A nanobody against a bacterial CYTH domain-containing protein

The target, a bacterial CYTH domain-containing protein: MGLEIERKFLVKKELLPKQLPEGDELEQGYLSVEPTVRVRLVTGHDGTRHAELTIKGRGQVSRPEFNYPIPHEDAEALLRMCSRTLRKVRRELGRFTLDHFRERDLWLAEIELGDERESFERPAWLAEEVTHDPDYSNSRLATPRRAG

The starting binder, a 126-residue nanobody: QVQLQESGGGLVQAGGSLRLSCAASERSFRVFSMGWFRQGPGKEREFAAAISRRGYVTYYADSVKGRFTISRDNDKNTVYLQMNSLKPDDTAVYYCAATLSSLGRFYALERQYYYWGQGTQVTVSS

Co-folded model of the target and the binder:
């Protein structure tokens, strides 16, 4: 039985293709960081919308992750209650998810692997791995919510 | 709201094959991880297979590994379960399920999946 492994990388943005696939808009905020209580609103490039509430358990032997779809209107209200938020555009580029954090002018790439030792092609735009760098966690990349 | 509809069930002799399909009503199908669960007569519902949002990572219960293959076509908003070398013990109602979460180590937990289809019956005769 394989475990899902996600690895995260910095991106050499100057080497990205000039034309990128259409992206989804993600807005997310944290009602709590530890334990994690996160609200996420996704607006697809085709106009569809999804929102979710995520709760992750603390450092225990088992840490279940609970994800609940919530109404879009509730997600908007909950996001206004969050002290820290982020906005990003998520694109799919080959096997990678490419996230652009517009507020920070930061690009991160993620790849989902079925095995820790699975090899993958490294595009020219892939830079240093930051999988275990806490400075690049979504909760740390979130910033104080801007007024209006 | 995503609505899921399974099809492709039926009666098959042991050793035979079936292909189940699950069509989603939602245009943003690609944002969902997908799973197949099954419930045999008098049994609790159990995990069979799951596939990540983009289809690159798959998971299987030990009881079906090597015989079943999960796949997806995000352009058709459809997930598939190819079932080969069927055994009478594979007789069950098969349910398609969806979640917004990445699957991680909780891919087999029913409560991680919020949207469920109505199920399709697969009967494998001796």
């Amino acid at each position: 039985m394989g475990l899902e492994i996600e690895r995260k990388f910095l991106v050499k943005k100057e080497l990205l293709p000039k034309q990128l696939p259409e992206g989804d808009e993600l807005e997310q905020g944290y009602l709590s960081v530890e334990p994690t209580v996160r609200v996420r609103l996704v607006t697809g490039h085709d106009g569809t919308r999804h929102a979710e509430l995520t709760i992750k358990g603390r450092g225990q032997v088992s840490r279940p992750e609970f994800n609940y779809p919530i109404p879009h209107e509730d997600a908007e209200a909950l996001l206004r209650m969050c002290s820290r938020t982020l906005r990003k555009v998520r694109r799919e580029l080959g096997r990678f998810t490419l996230d652009h954090f517009r507020e920070r002018d930061l690009w991160l790439a993620e790849i989902e692997l079925g095995d820790e030792r699975e090899s993958f092609e490294r595009p020219a735009w892939l830079a240093e791995e930051v999988t275990h760098d806490p400075d690049y966690s979504n909760s740390r990349l979130a910033t104080p919510r801007r007024a209006g | 709201q995503v609505q899921l509809q399974e099809s492709g069930g039926g009666l098959v002799q042991a050793g035979g094959s079936l292909r189940l399909s699950c069509a989603a009503s939602e245009r943003s199908f690609r944002v969902f991880s997908m799973g197949w669960f099954r419930q045999g007569p008098g049994k609790e519902r159990e995990f069979a297979a799951a596939i990540s949002r983009r289809g690159y990572v798959t998971y299987y219960a030990d009881s079906v590994k090597g015989r079943f293959t999960i796949s997806r076509d995000n352009d058709k908003n459809t997930v598939y379960l190819q079932m080969n070398s069927l055994k009478p013990d594979d007789t069950a109602v098969y349910y398609c399920a969806a979640t917004l979460s990445s699957l991680g180590r909780f891919y087999a937990l029913e409560r991680q999946y919020y949207y469920w289809g109505q199920g399709t019956q697969v009967t494998v005769s001796s």

The site spans several target strands and their adjoining loops. It is rich in acidic residues, including Glu4, Asp24, Asp46, Glu65, Glu92 and Glu112, and offers packing surfaces at Val42, His50, Tyr68 and Pro69. All three of the nanobody's binding loops, CDR1 to CDR3, reach it. Numbering is sequential along each chain and follows no antibody scheme.

All structures and binding effects here are inferred by computation, not observed. Each design is made from the best so far, called the working design, and compared with it.

1. For F32V+G104E, the prediction is reduced binding. Binder Phe32 originally rests against target His50, and the Gly104 backbone hydrogen-bonds to target Glu4. The variant cannot be placed reliably. A lost aromatic contact or a new carboxylate near Glu4 could be responsible, and the starting sequence remains the working design.

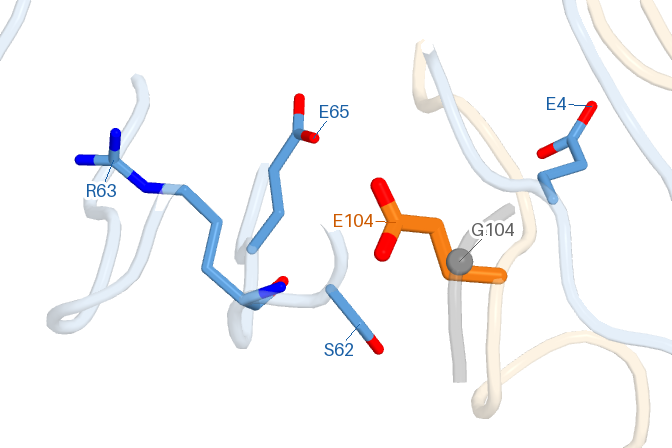
G104E near target Glu4, Arg63 and Glu65, with the old side chain gray, the new one orange and target residues blue. The close-ups each come from a single predicted structure, whose polar contacts are dashed; the text goes by what most predictions agree on, which may be fewer bonds.

2. Variant S102E, modelled against the target, shows essentially unchanged affinity. Binder Ser102 only grazes target Glu4 and Glu65, while its replacement brings a negative charge near target Glu6. New hydrogen bonds elsewhere, including one from binder Tyr114 to target Glu52, may offset the repulsion. The mutation is not kept.

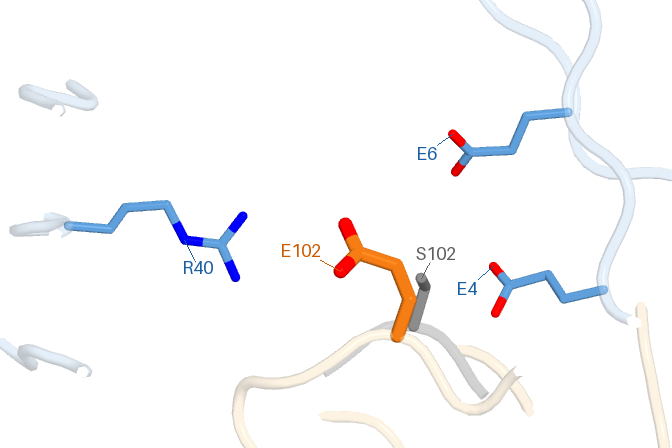
S102E with target Glu4, Glu6 and Arg40.

3. According to the model, R54H+Q112Y likely diminishes binding. Binder Arg54 forms a salt bridge with target Glu92 and hydrogen-bonds to the backbone of Gly94, Arg95 and Phe96, while binder Gln112 bonds to the target's Glu65 backbone. No dependable structure emerges for the variant, and neither mutation can be singled out. Both are dropped.

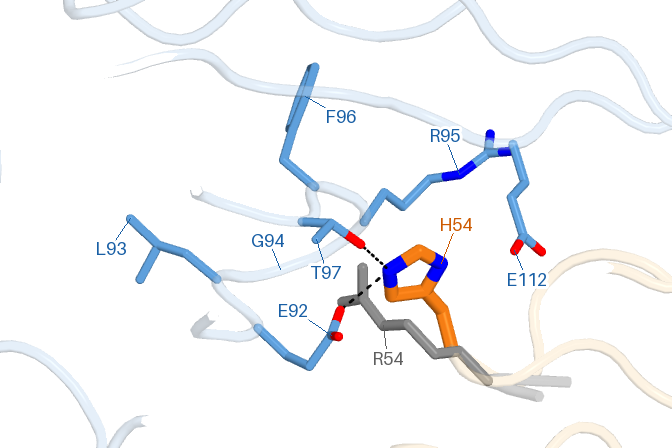
R54H beside target Glu92, Gly94, Arg95 and Phe96.

4. If E26T+R30W is applied to the binder, binding is expected to go down. Arg30 pairs with target Asp24 and hydrogen-bonds to His45. Tryptophan still bonds to Asp24 and lies against target Arg90, Arg91 and Glu92, but carries no charge. Binder Thr26 also loses most of Glu26's contact with target His50. These losses may outweigh the added packing, and the working design stands.

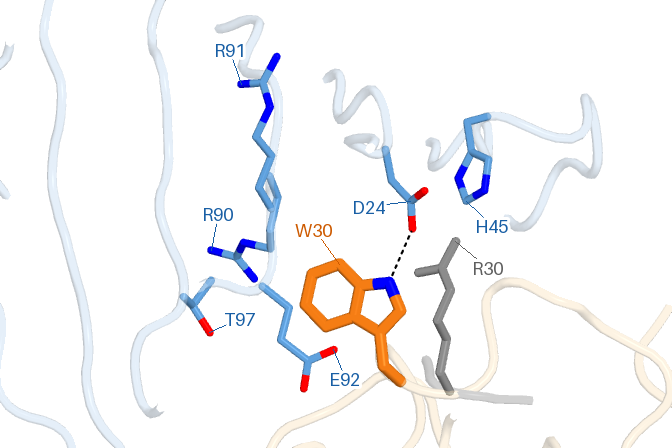
R30W among target Asp24, His45, Arg90 and Glu92.

5. The computed reading on R30P+S52G is a probable loss in affinity. The mutations remove the binder side chains that pair with target Asp24 and hydrogen-bond to target Glu112, respectively. Proline may also distort CDR1, but the variant's placement is too uncertain to tell. Neither is retained.

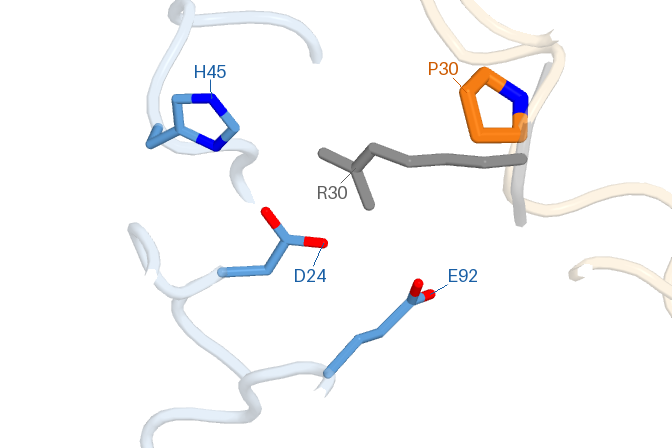
R30P with target Asp24, His45 and Glu92.

6. In the R54G+R111Y+Y115F variant, the predicted bond with the target is weaker than in the working design. Binder Gly54 gives up arginine's network around target Glu92 for a backbone hydrogen bond to Glu112. Binder position 111 stays peripheral, and Phe115 preserves the contact with target Pro69. Position 54 changes most visibly, though its effect is not isolated. The set is discarded.

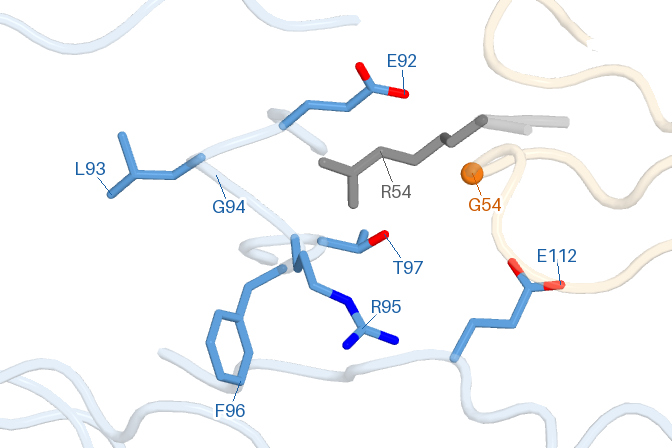
R54G near target Glu92, Arg95 and Glu112.

7. For R30H+L103Y+Y114E, the prediction is greatly reduced binding. In the working design, Arg30 pairs with target Asp24, the Leu103 backbone bonds to target Glu4, and Tyr114 covers target Pro69. The variant has no trustworthy placement and is rejected. Removing a positive charge while adding a negative one plausibly suits this acidic site poorly.

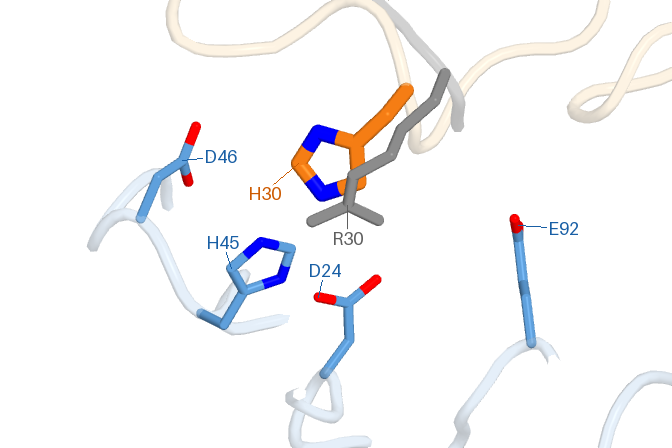
R30H beside target Asp24, His45 and Asp46.

8. Variant E26G+R27W+S28G shows little change in computed affinity. The hydrogen bonds from binder Arg27 to the target's Asp46 backbone and from Ser28 to target Thr48 disappear, and neither glycine holds a contact. Trp27 instead lies against target Thr48 and His50, so packing may compensate for the polar contacts. The working design is unchanged.

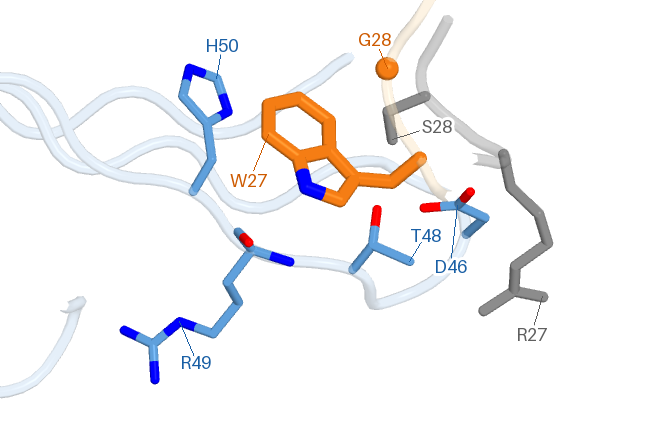
R27W+S28G with target Asp46, Thr48 and His50.

9. From what the model says, R105N+Y107V likely has no real effect on binding. Binder Arg105 only skims the target in this complex, as does its replacement, and Val107 loses tyrosine's contact with target Met1. Neither original side chain appears essential in this setting. The pair is not adopted.

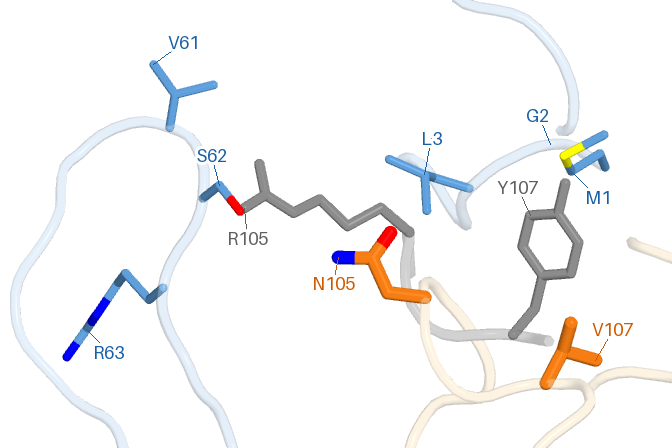
R105N+Y107V near target Met1, Leu3 and Arg63.

10. If V31L is applied, binding is predicted to go up sharply. Binder Val31 scarcely reaches target Asp24 and His50, whereas the longer leucine settles against Val42 and His50. Binder Arg30 gains a salt bridge to target Asp46 and Leu100 meets target Asn67, although some other CDR1 contacts lapse. Better filling of the Val42 and His50 patch is the likely cause. This becomes the working design.

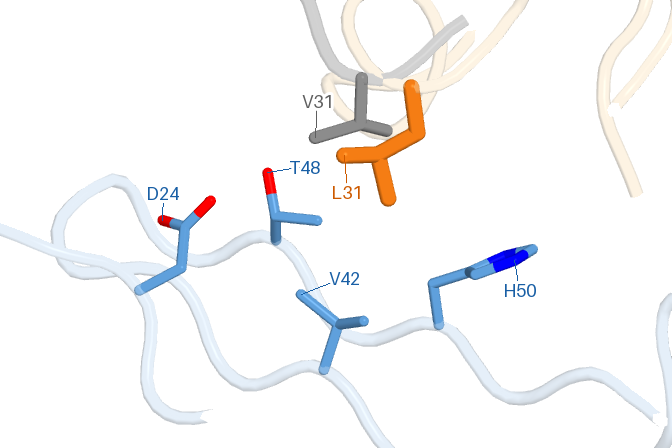
V31L with target Asp24, Val42, Thr48 and His50.

11. The computed reading on F106N is probably no real difference in affinity. Binder Phe106 leans on target Arg63 and Pro64, while asparagine merely brushes Glu65. CDR1 meanwhile trades some contacts for others. The ring seems dispensable here, but the working design keeps it.

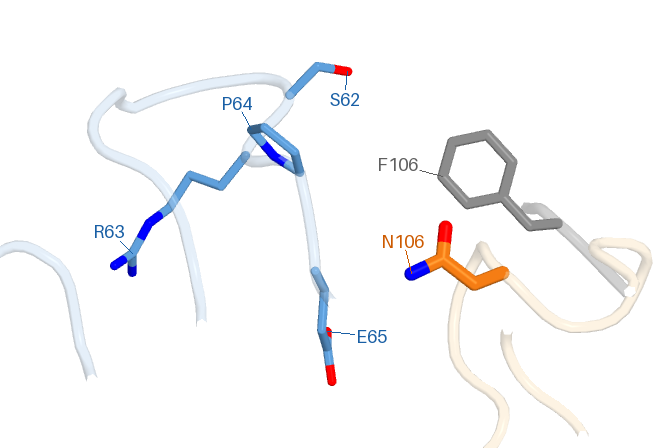
F106N beside target Arg63, Pro64 and Glu65.

12. In the Y56Q variant, modelled binding is weaker than in the working design. Both side chains lie against target Arg95, but an aromatic ring offers arginine a broad, rigid face that glutamine probably cannot match. Packing also lapses between binder Arg27 and target Asp46, and between binder Leu100 and target Asn67. Tyr56 stays.

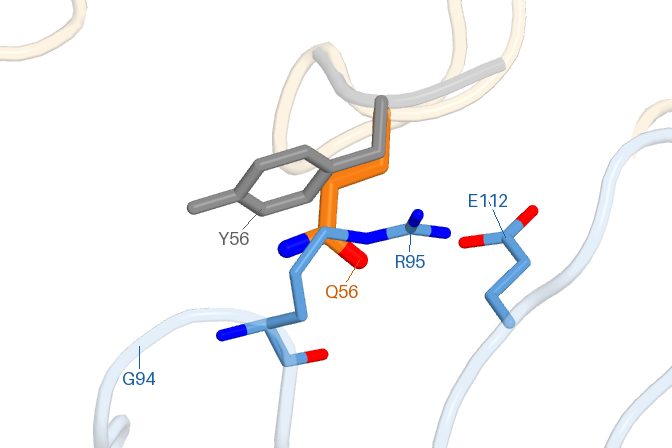
Y56Q with target Gly94, Arg95 and Glu112.

13. For L103P+Y107R, the prediction is enhanced binding. Local contacts do not explain it: binder Pro103 hardly meets target Glu112, and Arg107 gives up target Met1 without finding a stable partner. Elsewhere, binder Phe32 and Phe106 gain packing on target His50 and Glu65, respectively. Proline may steady CDR3, or arginine may complement the acidic surface at a distance. Both mutations are carried forward.

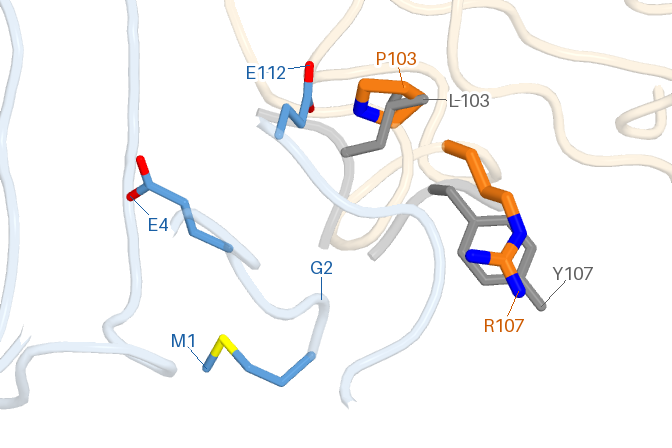
L103P+Y107R near target Met1, Glu4 and Glu112.

14. Variant Q112W+Y115V, modelled against the target, shows a loss in affinity. Binder Trp112 gains packing on target Thr54, Glu65 and Asn67, where glutamine only grazed Phe66, but Val115 no longer reaches target Pro69. The binder shifts, separating its Arg30 from target Asp46 and its Leu31 from target His50. The added bulk apparently fails to repay these losses, and the pair is dropped.

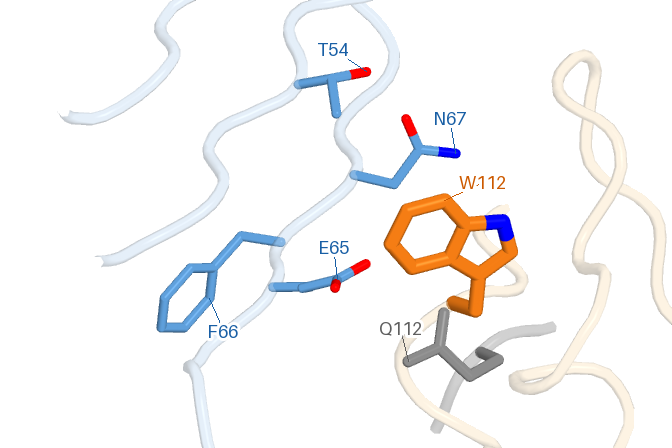
Q112W among target Thr54, Glu65, Phe66 and Asn67.

15. According to the model, S101D+Y114M likely diminishes binding. Binder Ser101 sits lightly by target Glu65 and Asn67. Aspartate makes a backbone hydrogen bond to target Arg40 but puts its charge near Glu112. Binder Met114 keeps target Pro69 and adds Glu52. The binder again shifts, losing the same Arg30 and Leu31 contacts, perhaps through charge repulsion. Neither mutation is kept.

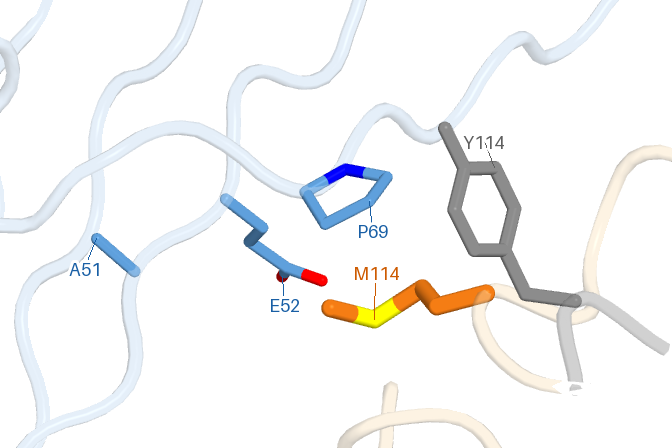
Y114M with target Ala51, Glu52 and Pro69.

16. If L31F+F32Y+R54N is applied, binding is expected to go up. Binder Phe31 extends leucine's coverage of target Val42 and His50 to Thr48, and Tyr32 stays against His50. Asn54 surrenders arginine's salt bridge and hydrogen bonds around target Glu92, while binder Tyr56 and Ser102 gain packing on target Gly94 and Glu4, respectively. Broader packing may outweigh the polar losses, though no mutation is isolated. All three enter the working design.

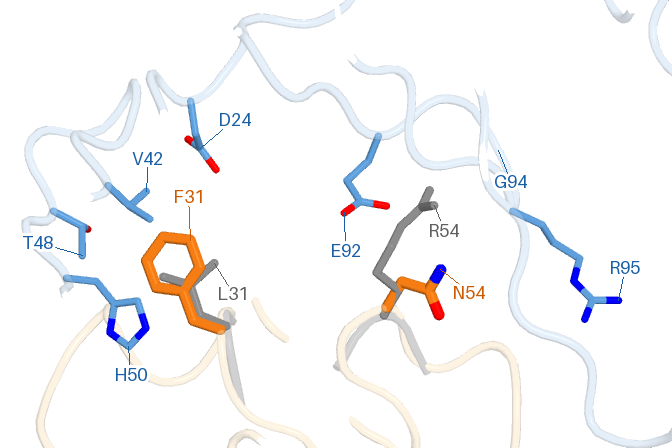
L31F+R54N with target Val42, Thr48, His50, Glu92 and Arg95.

17. The computed reading on S102T+R105V+Y114L is a probable loss in affinity. Binder Arg105, peripheral in design 9, now lies along target Met1 to Glu4, hydrogen-bonds to the Gly2 and Arg63 backbones, and pairs with Glu65. Valine retains almost none of this. Binder Leu114 keeps target Pro69 but loses Tyr68, while Thr102 preserves the contact with target Glu4. Losses at positions 105 and 114 plausibly explain the result, and the set is rejected.

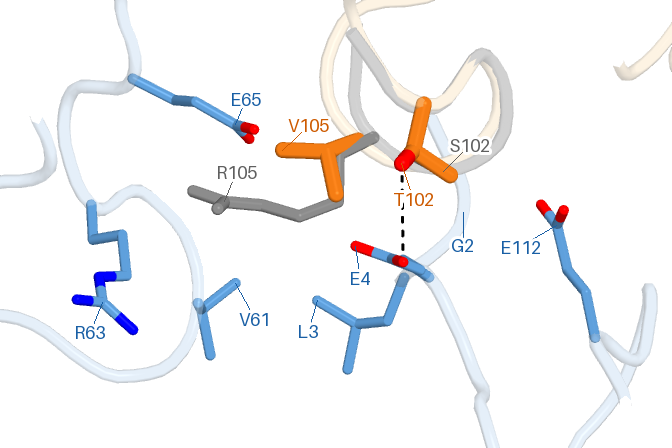
S102T+R105V near target Gly2, Glu4, Arg63 and Glu65.

The best overall is design 16, which carries V31F+F32Y+R54N+L103P+Y107R relative to the start. It is predicted to bind far better, and its interface is modelled with confidence.

Its sequence: QVQLQESGGGLVQAGGSLRLSCAASERSFRFYSMGWFRQGPGKEREFAAAISRNGYVTYYADSVKGRFTISRDNDKNTVYLQMNSLKPDDTAVYYCAATLSSPGRFRALERQYYYWGQGTQVTVSS

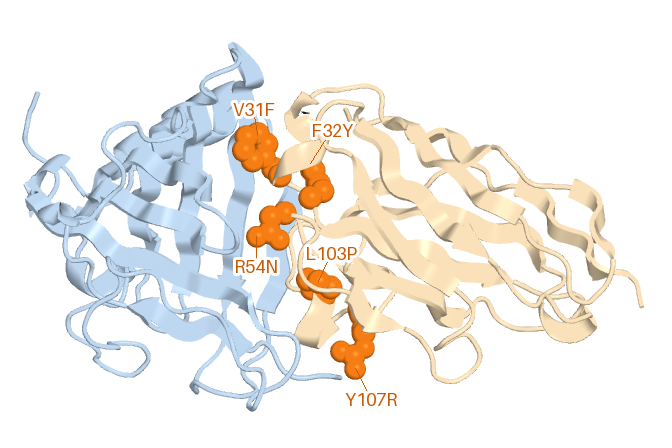
The final complex, with the target pale blue, the binder pale orange and side chains that differ from the start as orange spheres.

The predictions most clearly favor a large hydrophobic side chain at binder position 31, against target Val42 and His50, and an aromatic ring at 56, against target Arg95. Single mutations support both. Combined mutations suggest keeping an aromatic residue at 32 beside target His50, Arg30 for target Asp24 and Asp46, and aromatic residues at 114 and 115 over target Pro69. Binder Leu100 also packs broadly between target His50 and Pro69, though no design varies it.

Other preferences depend on context. Pro103 and Arg107 are favored as a pair despite little direct contact, Arg105 appears valuable once it reaches target Glu65 and the amino terminus, and Arg54 can give way to asparagine alongside Phe31 and Tyr32. The predictions give no support to adding acidic side chains near this already acidic site, and they disfavor changes that shift the binder and loosen its hold at positions 30 and 31.